# Swapping side chains on a minibinder for an IrrE-like protein

A tryptophan sits on a strand of this target, offering a broad aromatic face among hydrophobic neighbours. The target is an IrrE N-terminal-like domain-containing protein from Bacillota, and the binder was a three-helix design of 67 residues.

Target sequence: MGQTEWSTLVESICAERGLSVVLSWDMPQGYETANGTFDPAKKTLFLNPAVLQSAPEYEAMFYLIHELRHAEQYQHPERFDAMIRVSLPYVVLYDGTCFRLRGETWQECRLDGGEERFRDAYLGFPYEVDANEFAAQRVKAFCGDSPALRQLRDCWRPKRIWSNEDYRRLFREIDERIENSAR

Starting binder: DEREERLLRKLEEALARYRRRSQSPNPEVRRRARIIEKMLSDAIMRIRSGGSSKEILKLFDEIMSSV

All structures and binding outcomes here were computed, and none was measured.

The binder's second helix initially ran from the target's Trp156, past Tyr122 and Tyr31, to that tryptophan, Trp106. Its third helix covered the target's Leu88 and Pro89, while its first touched Tyr94 and Phe99. Each trial made swaps in the parent, the best design up to that point.

## Trial 1: Tyr18His + Ala43Val

With Tyr18His + Ala43Val, predicted binding dropped. In helix 1, histidine lay against the target's Tyr94, as tyrosine had. In helix 2, valine pressed on the target's Val91 and Phe99, which alanine had only grazed. The contacts offered no clear reason for the drop, and the parent stayed.

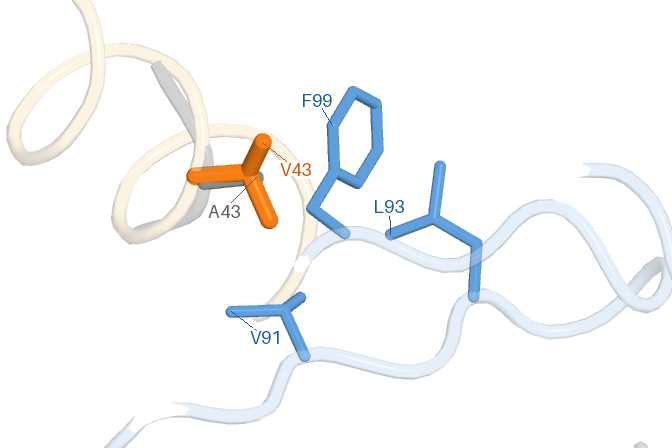
Ala43Val beside the target's Val91, Leu93 and Phe99, with the old side chain gray, the new one orange and target residues blue. Dashes in these pictures mark polar contacts in a single prediction; the description keeps to bonds found in a majority of the models.

## Trial 2: Gly50Ala + Leu57Arg

Following Gly50Ala + Leu57Arg, the target was predicted to be bound better than by the parent. Alanine, like glycine, only brushed the target's Leu101 and Trp106, but may have steadied the end of helix 2. Arginine in helix 3 gave up the target's Leu101 and stayed against Glu104, whose negative charge could suit it. Both swaps were carried forward, their separate contributions unknown.

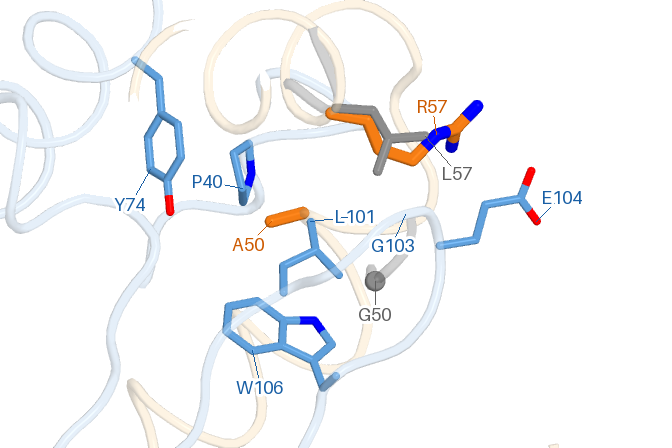
Gly50Ala and Leu57Arg with the target's Leu101, Glu104 and Trp106.

## Trial 3: Leu15Phe + Ser41Asn

Given Leu15Phe + Ser41Asn, the design was expected to bind worse, and the parent stood. Phenylalanine in helix 1 remained marginal to the interface, while asparagine in helix 2 kept serine's backbone hydrogen bond to the target's Tyr31. The cost may have been indirect, since the binder's Arg19 lost its hydrogen bonds to the target's Gly30 and Thr33.

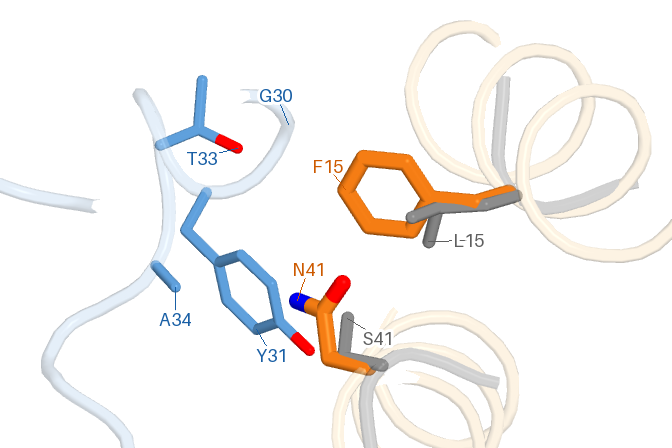
Leu15Phe and Ser41Asn near the target's Gly30, Tyr31 and Thr33.

## Trial 4: Leu15Ile + Arg34Met + Asp42Leu + Met64Glu

Checked in silico, Leu15Ile + Arg34Met + Asp42Leu + Met64Glu looked like a downgrade and was dropped. In helix 2, methionine replaced arginine's polar links to the target's Glu59 and Tyr63 with packing on Trp156. Leucine likewise traded a hydrogen bond to the target's Tyr122 for contact with Val91 and Tyr127. Isoleucine found no lasting partner, and glutamate in helix 3 paired with the target's Arg100 but left Pro89 and Tyr90. The lost polar bonds may have outweighed the gains.

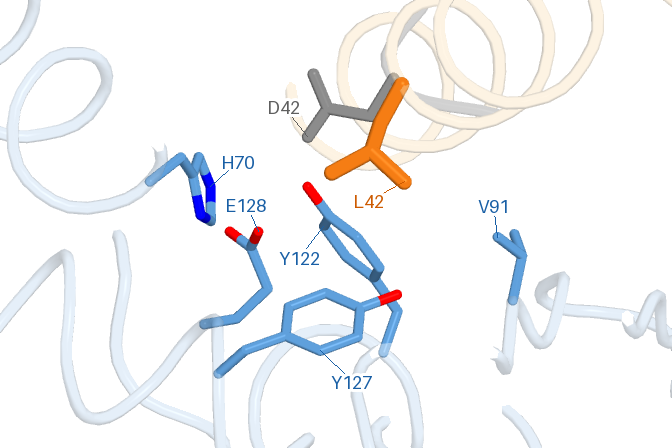
Asp42Leu among the target's Val91, Tyr122, Tyr127 and Glu128.

## Trial 5: Ala50Lys + Gly51Leu + Ser52Gly + Arg57Leu

With Ala50Lys + Gly51Leu + Ser52Gly + Arg57Leu, modelled binding fell. At the end of helix 2, lysine reached the target's Glu104 and Leu51 met its Tyr74, Leu101 and Trp106, where the smaller residues had made little contact. Binder position 52 stayed peripheral, and position 57 moved from the target's Glu104 to Leu101. Despite the added packing, moving a glycine may have strained the turn into helix 3. The parent stayed.

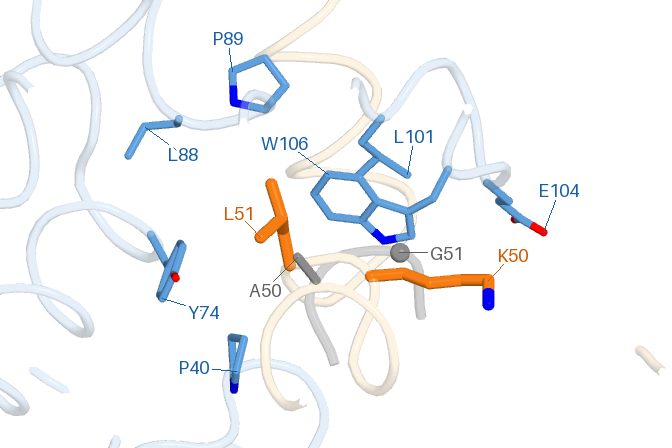
Gly51Leu and Ala50Lys near the target's Tyr74, Glu104 and Trp106, with the old binder laid onto the new pose.

## Trial 6: Leu59Phe + Met64Gly

After Leu59Phe + Met64Gly, the target was predicted to be held about as well as before, so the parent remained. Phenylalanine added the target's Tyr74 and Leu88 to leucine's contact with Pro77, while glycine surrendered methionine's packing on Pro89, Tyr90 and Arg100. These helix 3 changes may have cancelled, or both mattered little.

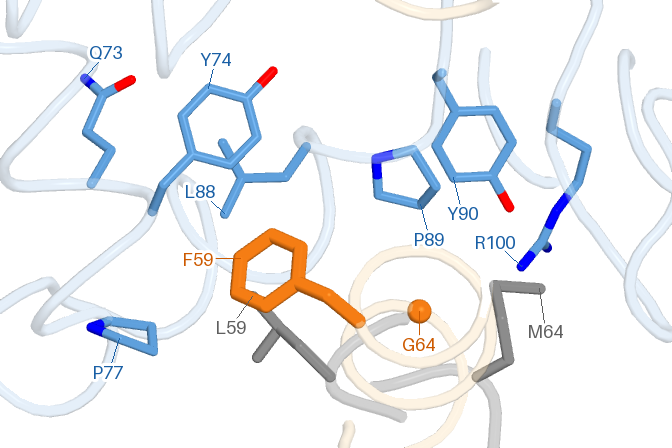
Leu59Phe and Met64Gly with the target's Tyr74, Pro77, Pro89 and Arg100.

## Trial 7: Met39Tyr + Asp42Phe

Given Met39Tyr + Asp42Phe, the design was expected to bind less well and was set aside. Tyrosine left the target's Leu93 and Tyr94 and hydrogen-bonded to Leu123 and Asn132. Phenylalanine found the target's His70, Tyr74 and Tyr127 and removed a negative charge near Glu67 and Glu128, but lost the bond to Tyr122. Two new rings may have crowded the middle of helix 2.

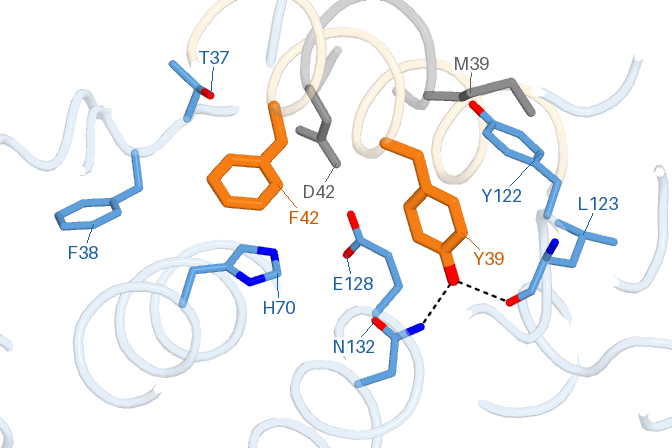
Met39Tyr and Asp42Phe among the target's His70, Tyr122, Leu123 and Asn132.

## Trial 8: Arg19Trp + Arg32Asp + Met45Ser + Arg57Lys

In silico, Arg19Trp + Arg32Asp + Met45Ser + Arg57Lys looked like a large downgrade. Tryptophan lost arginine's hydrogen bonds to the target's Gly30 and Thr33, and serine abandoned methionine's hold on Tyr31 for Thr37 and Phe38. Aspartate formed a salt bridge with the target's Arg119 in place of arginine's with Glu115, while lysine stayed beside Glu104. Loosening the target's Tyr31 loop was a plausible cause, though no swap was isolated. None was kept.

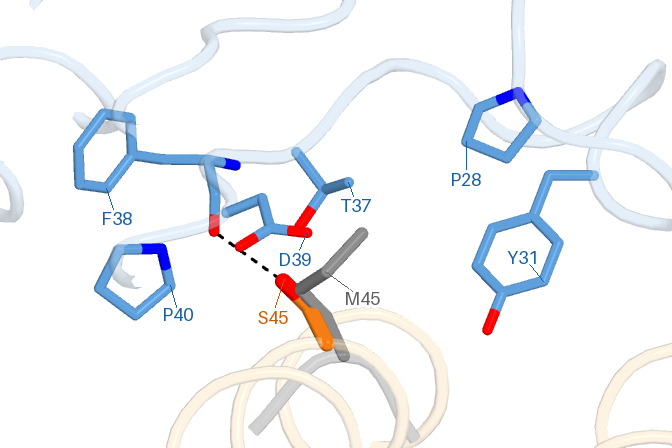
Met45Ser beside the target's Tyr31, Thr37, Phe38 and Asp39.

## Trial 9: Tyr18Trp + Arg19Ser + Lys38Ile + Arg57His

With Tyr18Trp + Arg19Ser + Lys38Ile + Arg57His, computed binding declined, leaving the parent in place. Isoleucine in helix 2 touched the target's Tyr63 but could not replace lysine's salt bridge to Glu67 or hydrogen bond to His66. In helix 1, serine lost the bonds to the target's Gly30 and Thr33, and tryptophan lost Tyr94. Histidine shifted from the target's Glu104 to bond with the Gly103 backbone, apparently too little compensation.

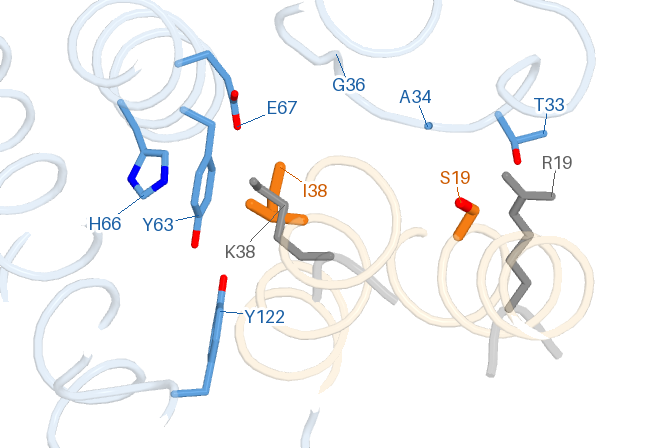
Lys38Ile and Arg19Ser with the target's Thr33, Tyr63, His66 and Glu67.

## Trial 10: Lys10Arg + Glu12Gln + Tyr18Trp + Asp61Asn

Following Lys10Arg + Glu12Gln + Tyr18Trp + Asp61Asn, the target was predicted to be bound more tightly, and this design became the parent. Arginine preserved the salt bridge to the target's Glu108, and glutamine stayed off the interface. This time tryptophan both lay against the target's Tyr94 and hydrogen-bonded to it. In helix 3, asparagine bonded to the backbone of the target's Gly103, which aspartate had scarcely reached. Either bond, or the removal of negative charge, may have helped.

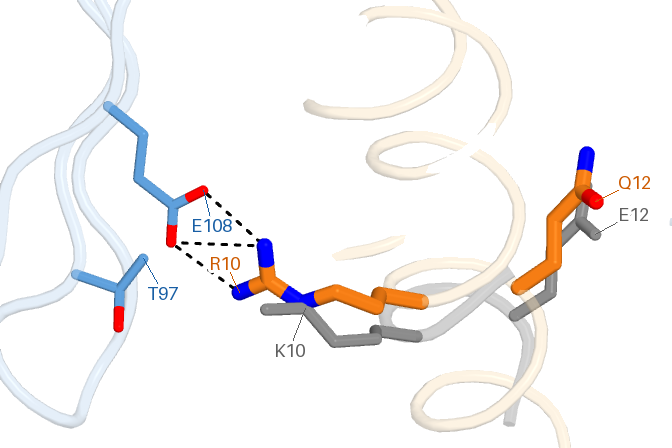
Lys10Arg and Glu12Gln with the target's Thr97 and Glu108.

## Trial 11: Leu7Ile + Arg46Val

Given Leu7Ile + Arg46Val, the design was expected to bind about the same, and the parent stayed. Isoleucine in helix 1 kept leucine's contact with the target's Phe99. Valine in helix 2 retained only the target's Trp106, shedding arginine's hydrogen bonds to Tyr74, Leu88 and Tyr127. Perhaps those bonds had only just repaid the cost of burying a charge.

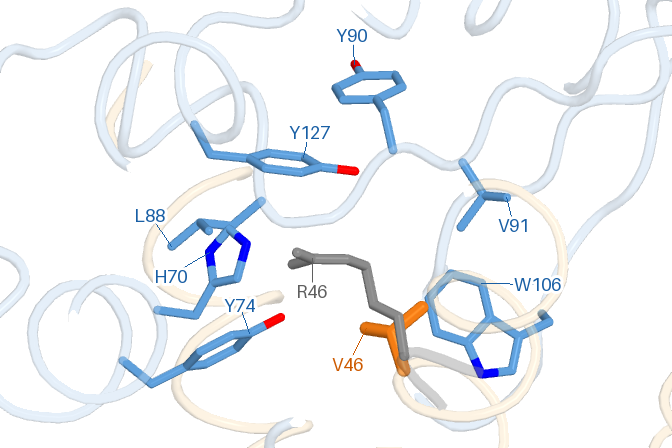
Arg46Val among the target's Tyr74, Leu88, Trp106 and Tyr127.

## Trial 12: Ile56Phe + Ile63Met

Checked computationally, Ile56Phe + Ile63Met looked far worse and was discarded. In helix 3, phenylalanine met the target's Pro40 and Tyr74, as isoleucine had, while methionine exchanged Val86 and Pro89 for Pro77. The binder's Arg46 and Ile47 lost packing on the target's Val91 and Phe99, respectively, suggesting that added bulk had disturbed helix 2.

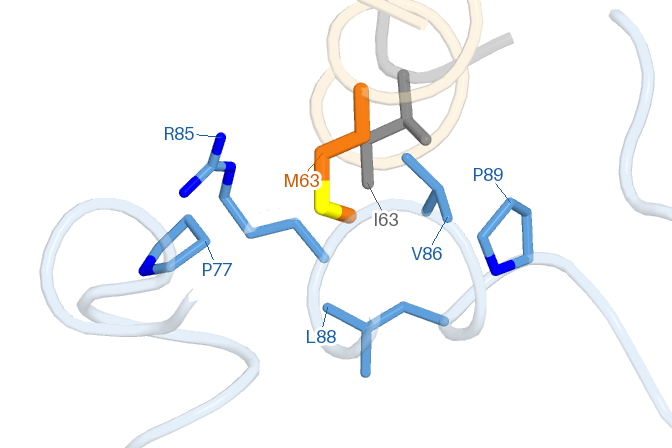
Ile63Met beside the target's Pro77, Arg85, Val86, Leu88 and Pro89.

## Trial 13: Leu7Ile + Trp18Tyr + Arg46Ile + Ser49Ala

With Leu7Ile + Trp18Tyr + Arg46Ile + Ser49Ala, modelled binding held steady, and the parent was retained. Binder positions 7 and 49 still touched the target's Phe99 and Pro40. Tyrosine stayed against the target's Tyr94 but hydrogen-bonded to Glu115 instead. The binder's Ile46 kept only the target's Trp106, again suggesting that a branched hydrophobic residue could stand in for arginine.

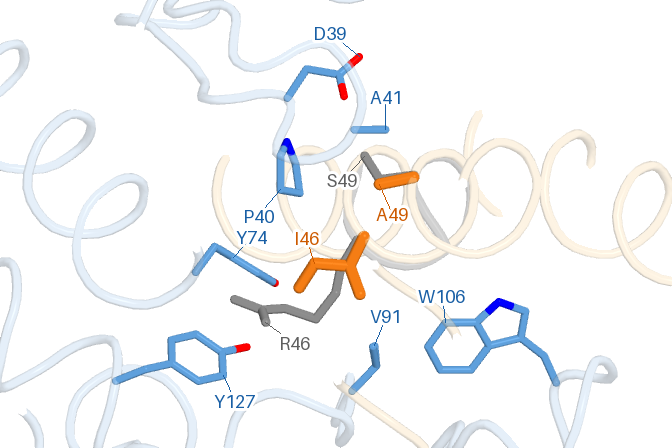
Arg46Ile and Ser49Ala with the target's Pro40, Tyr74 and Trp106.

## Trial 14: Phe60Leu + Ile63Met

After Phe60Leu + Ile63Met, the target was predicted to be bound about as well as by the parent, which stayed. Leucine in helix 3 lost the target's Tyr74 but still covered Leu88, Pro89, Leu101 and Trp106, and methionine gave up only Val86. Tolerance of Ile63Met here pointed to Ile56Phe, alone or in combination, as the likelier problem in trial 12.

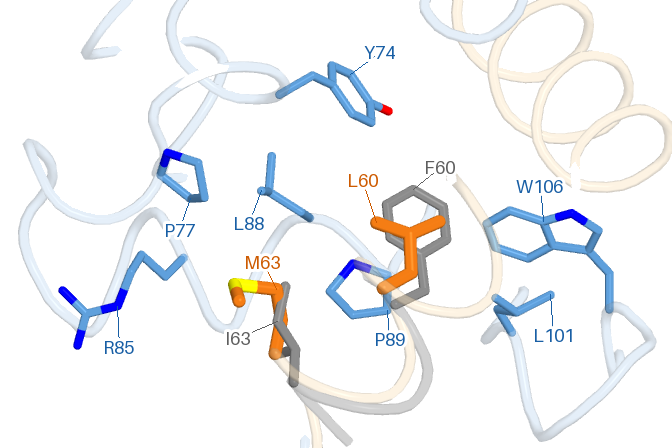
Phe60Leu and Ile63Met among the target's Arg85, Leu88, Pro89 and Trp106.

## Trial 15: Ser52Thr + Phe60Ser

Given Ser52Thr + Phe60Ser, the design was expected to bind worse and was not kept. Threonine, like serine before it, only skimmed the target's Ala41. The binder's new Ser60 touched and hydrogen-bonded to the target's Leu101 but let go of Tyr74, Leu88, Pro89 and Trp106. Since leucine had been tolerated, this patch probably needed hydrophobic bulk, though not necessarily a ring.

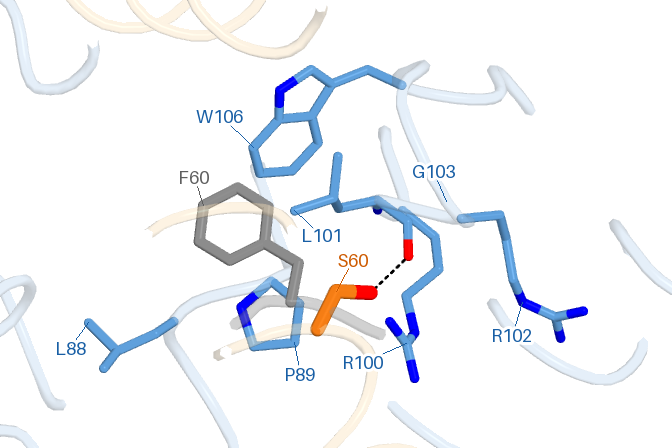
Phe60Ser beside the target's Leu88, Pro89, Leu101 and Trp106.

## Trial 16: Arg3Glu + Trp18Phe + Arg31Leu + Ser41Gln

In silico, Arg3Glu + Trp18Phe + Arg31Leu + Ser41Gln looked like a wash, so the parent stood. Glutamate lost only faint contacts at the binder's tip, and phenylalanine lay on the target's Tyr94 without a hydrogen bond. Early in helix 2, leucine lost a bond to the target's Cys155, perhaps offset by ending repulsion with Lys159. Glutamine kept the backbone bond to the target's Tyr31 and also reached Ala34.

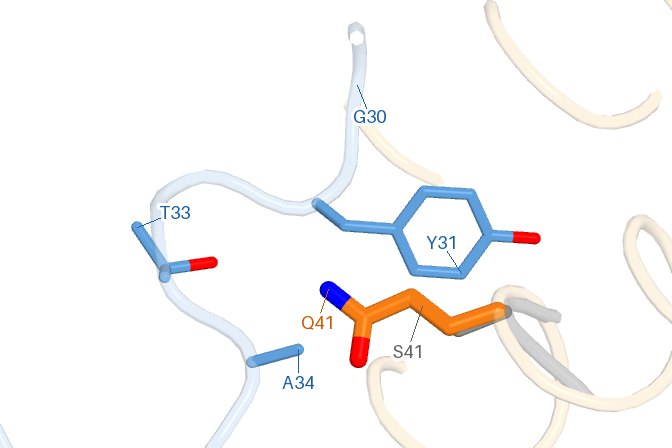
Ser41Gln near the target's Gly30, Tyr31, Thr33 and Ala34.

## Trial 17: Leu11Ala + Met39Leu + Arg46Phe + Met64Arg

With Leu11Ala + Met39Leu + Arg46Phe + Met64Arg, predicted binding dropped, and the swaps were discarded. Binder position 11 remained marginal, and position 64 lost its target contacts. Leucine shifted from the target's Leu93 and Tyr94 toward Glu128 and Trp156. Phenylalanine kept the target's Val91 and Trp106 without arginine's hydrogen bonds. Similar losses at binder positions 46 and 64 had been tolerated, so Met39Leu or the new ring's bulk seemed likelier causes.

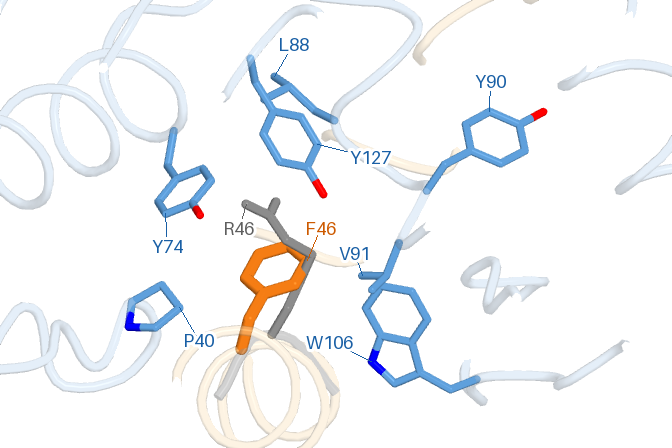
Arg46Phe among the target's Pro40, Tyr74, Val91 and Trp106.

## The final design

The best design came from trial 10 and carried Lys10Arg + Glu12Gln + Tyr18Trp + Gly50Ala + Leu57Arg + Asp61Asn. It was predicted to bind far better than the start, with a confidently modelled interface.

Final binder: DEREERLLRRLQEALARWRRRSQSPNPEVRRRARIIEKMLSDAIMRIRSAGSSKEIRKLFNEIMSSV

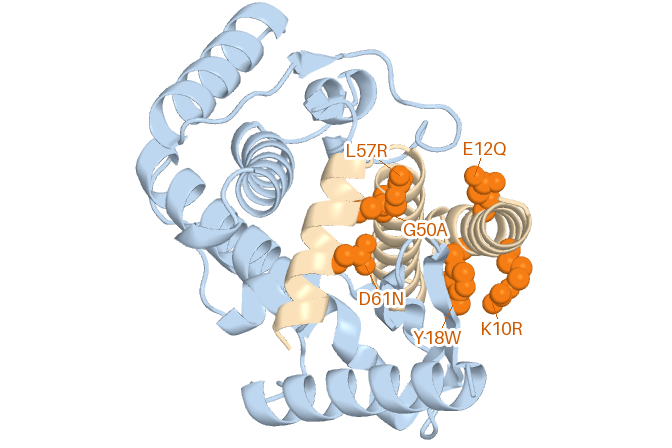
The final complex, with the target pale blue, the binder pale orange and side chains changed from the start as orange spheres.

## What this target wants

The predictions favored hydrophobic cover around the target's Tyr74, Leu88, Pro89 and Trp106. On the binder, that meant phenylalanine or leucine at 60, isoleucine at 56, and isoleucine or methionine at 63. Position 46 accepted arginine, valine or isoleucine, despite their very different contacts.

Along helix 2, the favored designs kept Lys38 near the target's His66 and Glu67, Met39 against its Leu93 and Tyr94, Asp42 bonded to its Tyr122, and Met45 on its Tyr31. In helix 1, they kept Arg19 bonded to the target's Gly30 and Thr33, while tryptophan, tyrosine or phenylalanine served at 18. The gains came with the binder's Ala50 and Arg57, then Arg10, Gln12, Trp18 and Asn61.

Because swaps came in groups, these preferences remain inferences. With that caution, the predictions argued against a small polar residue at binder position 60, a large ring at 56 or 39, a hydrophobic replacement at 42, and giving up the polar bonds made by positions 19 and 38.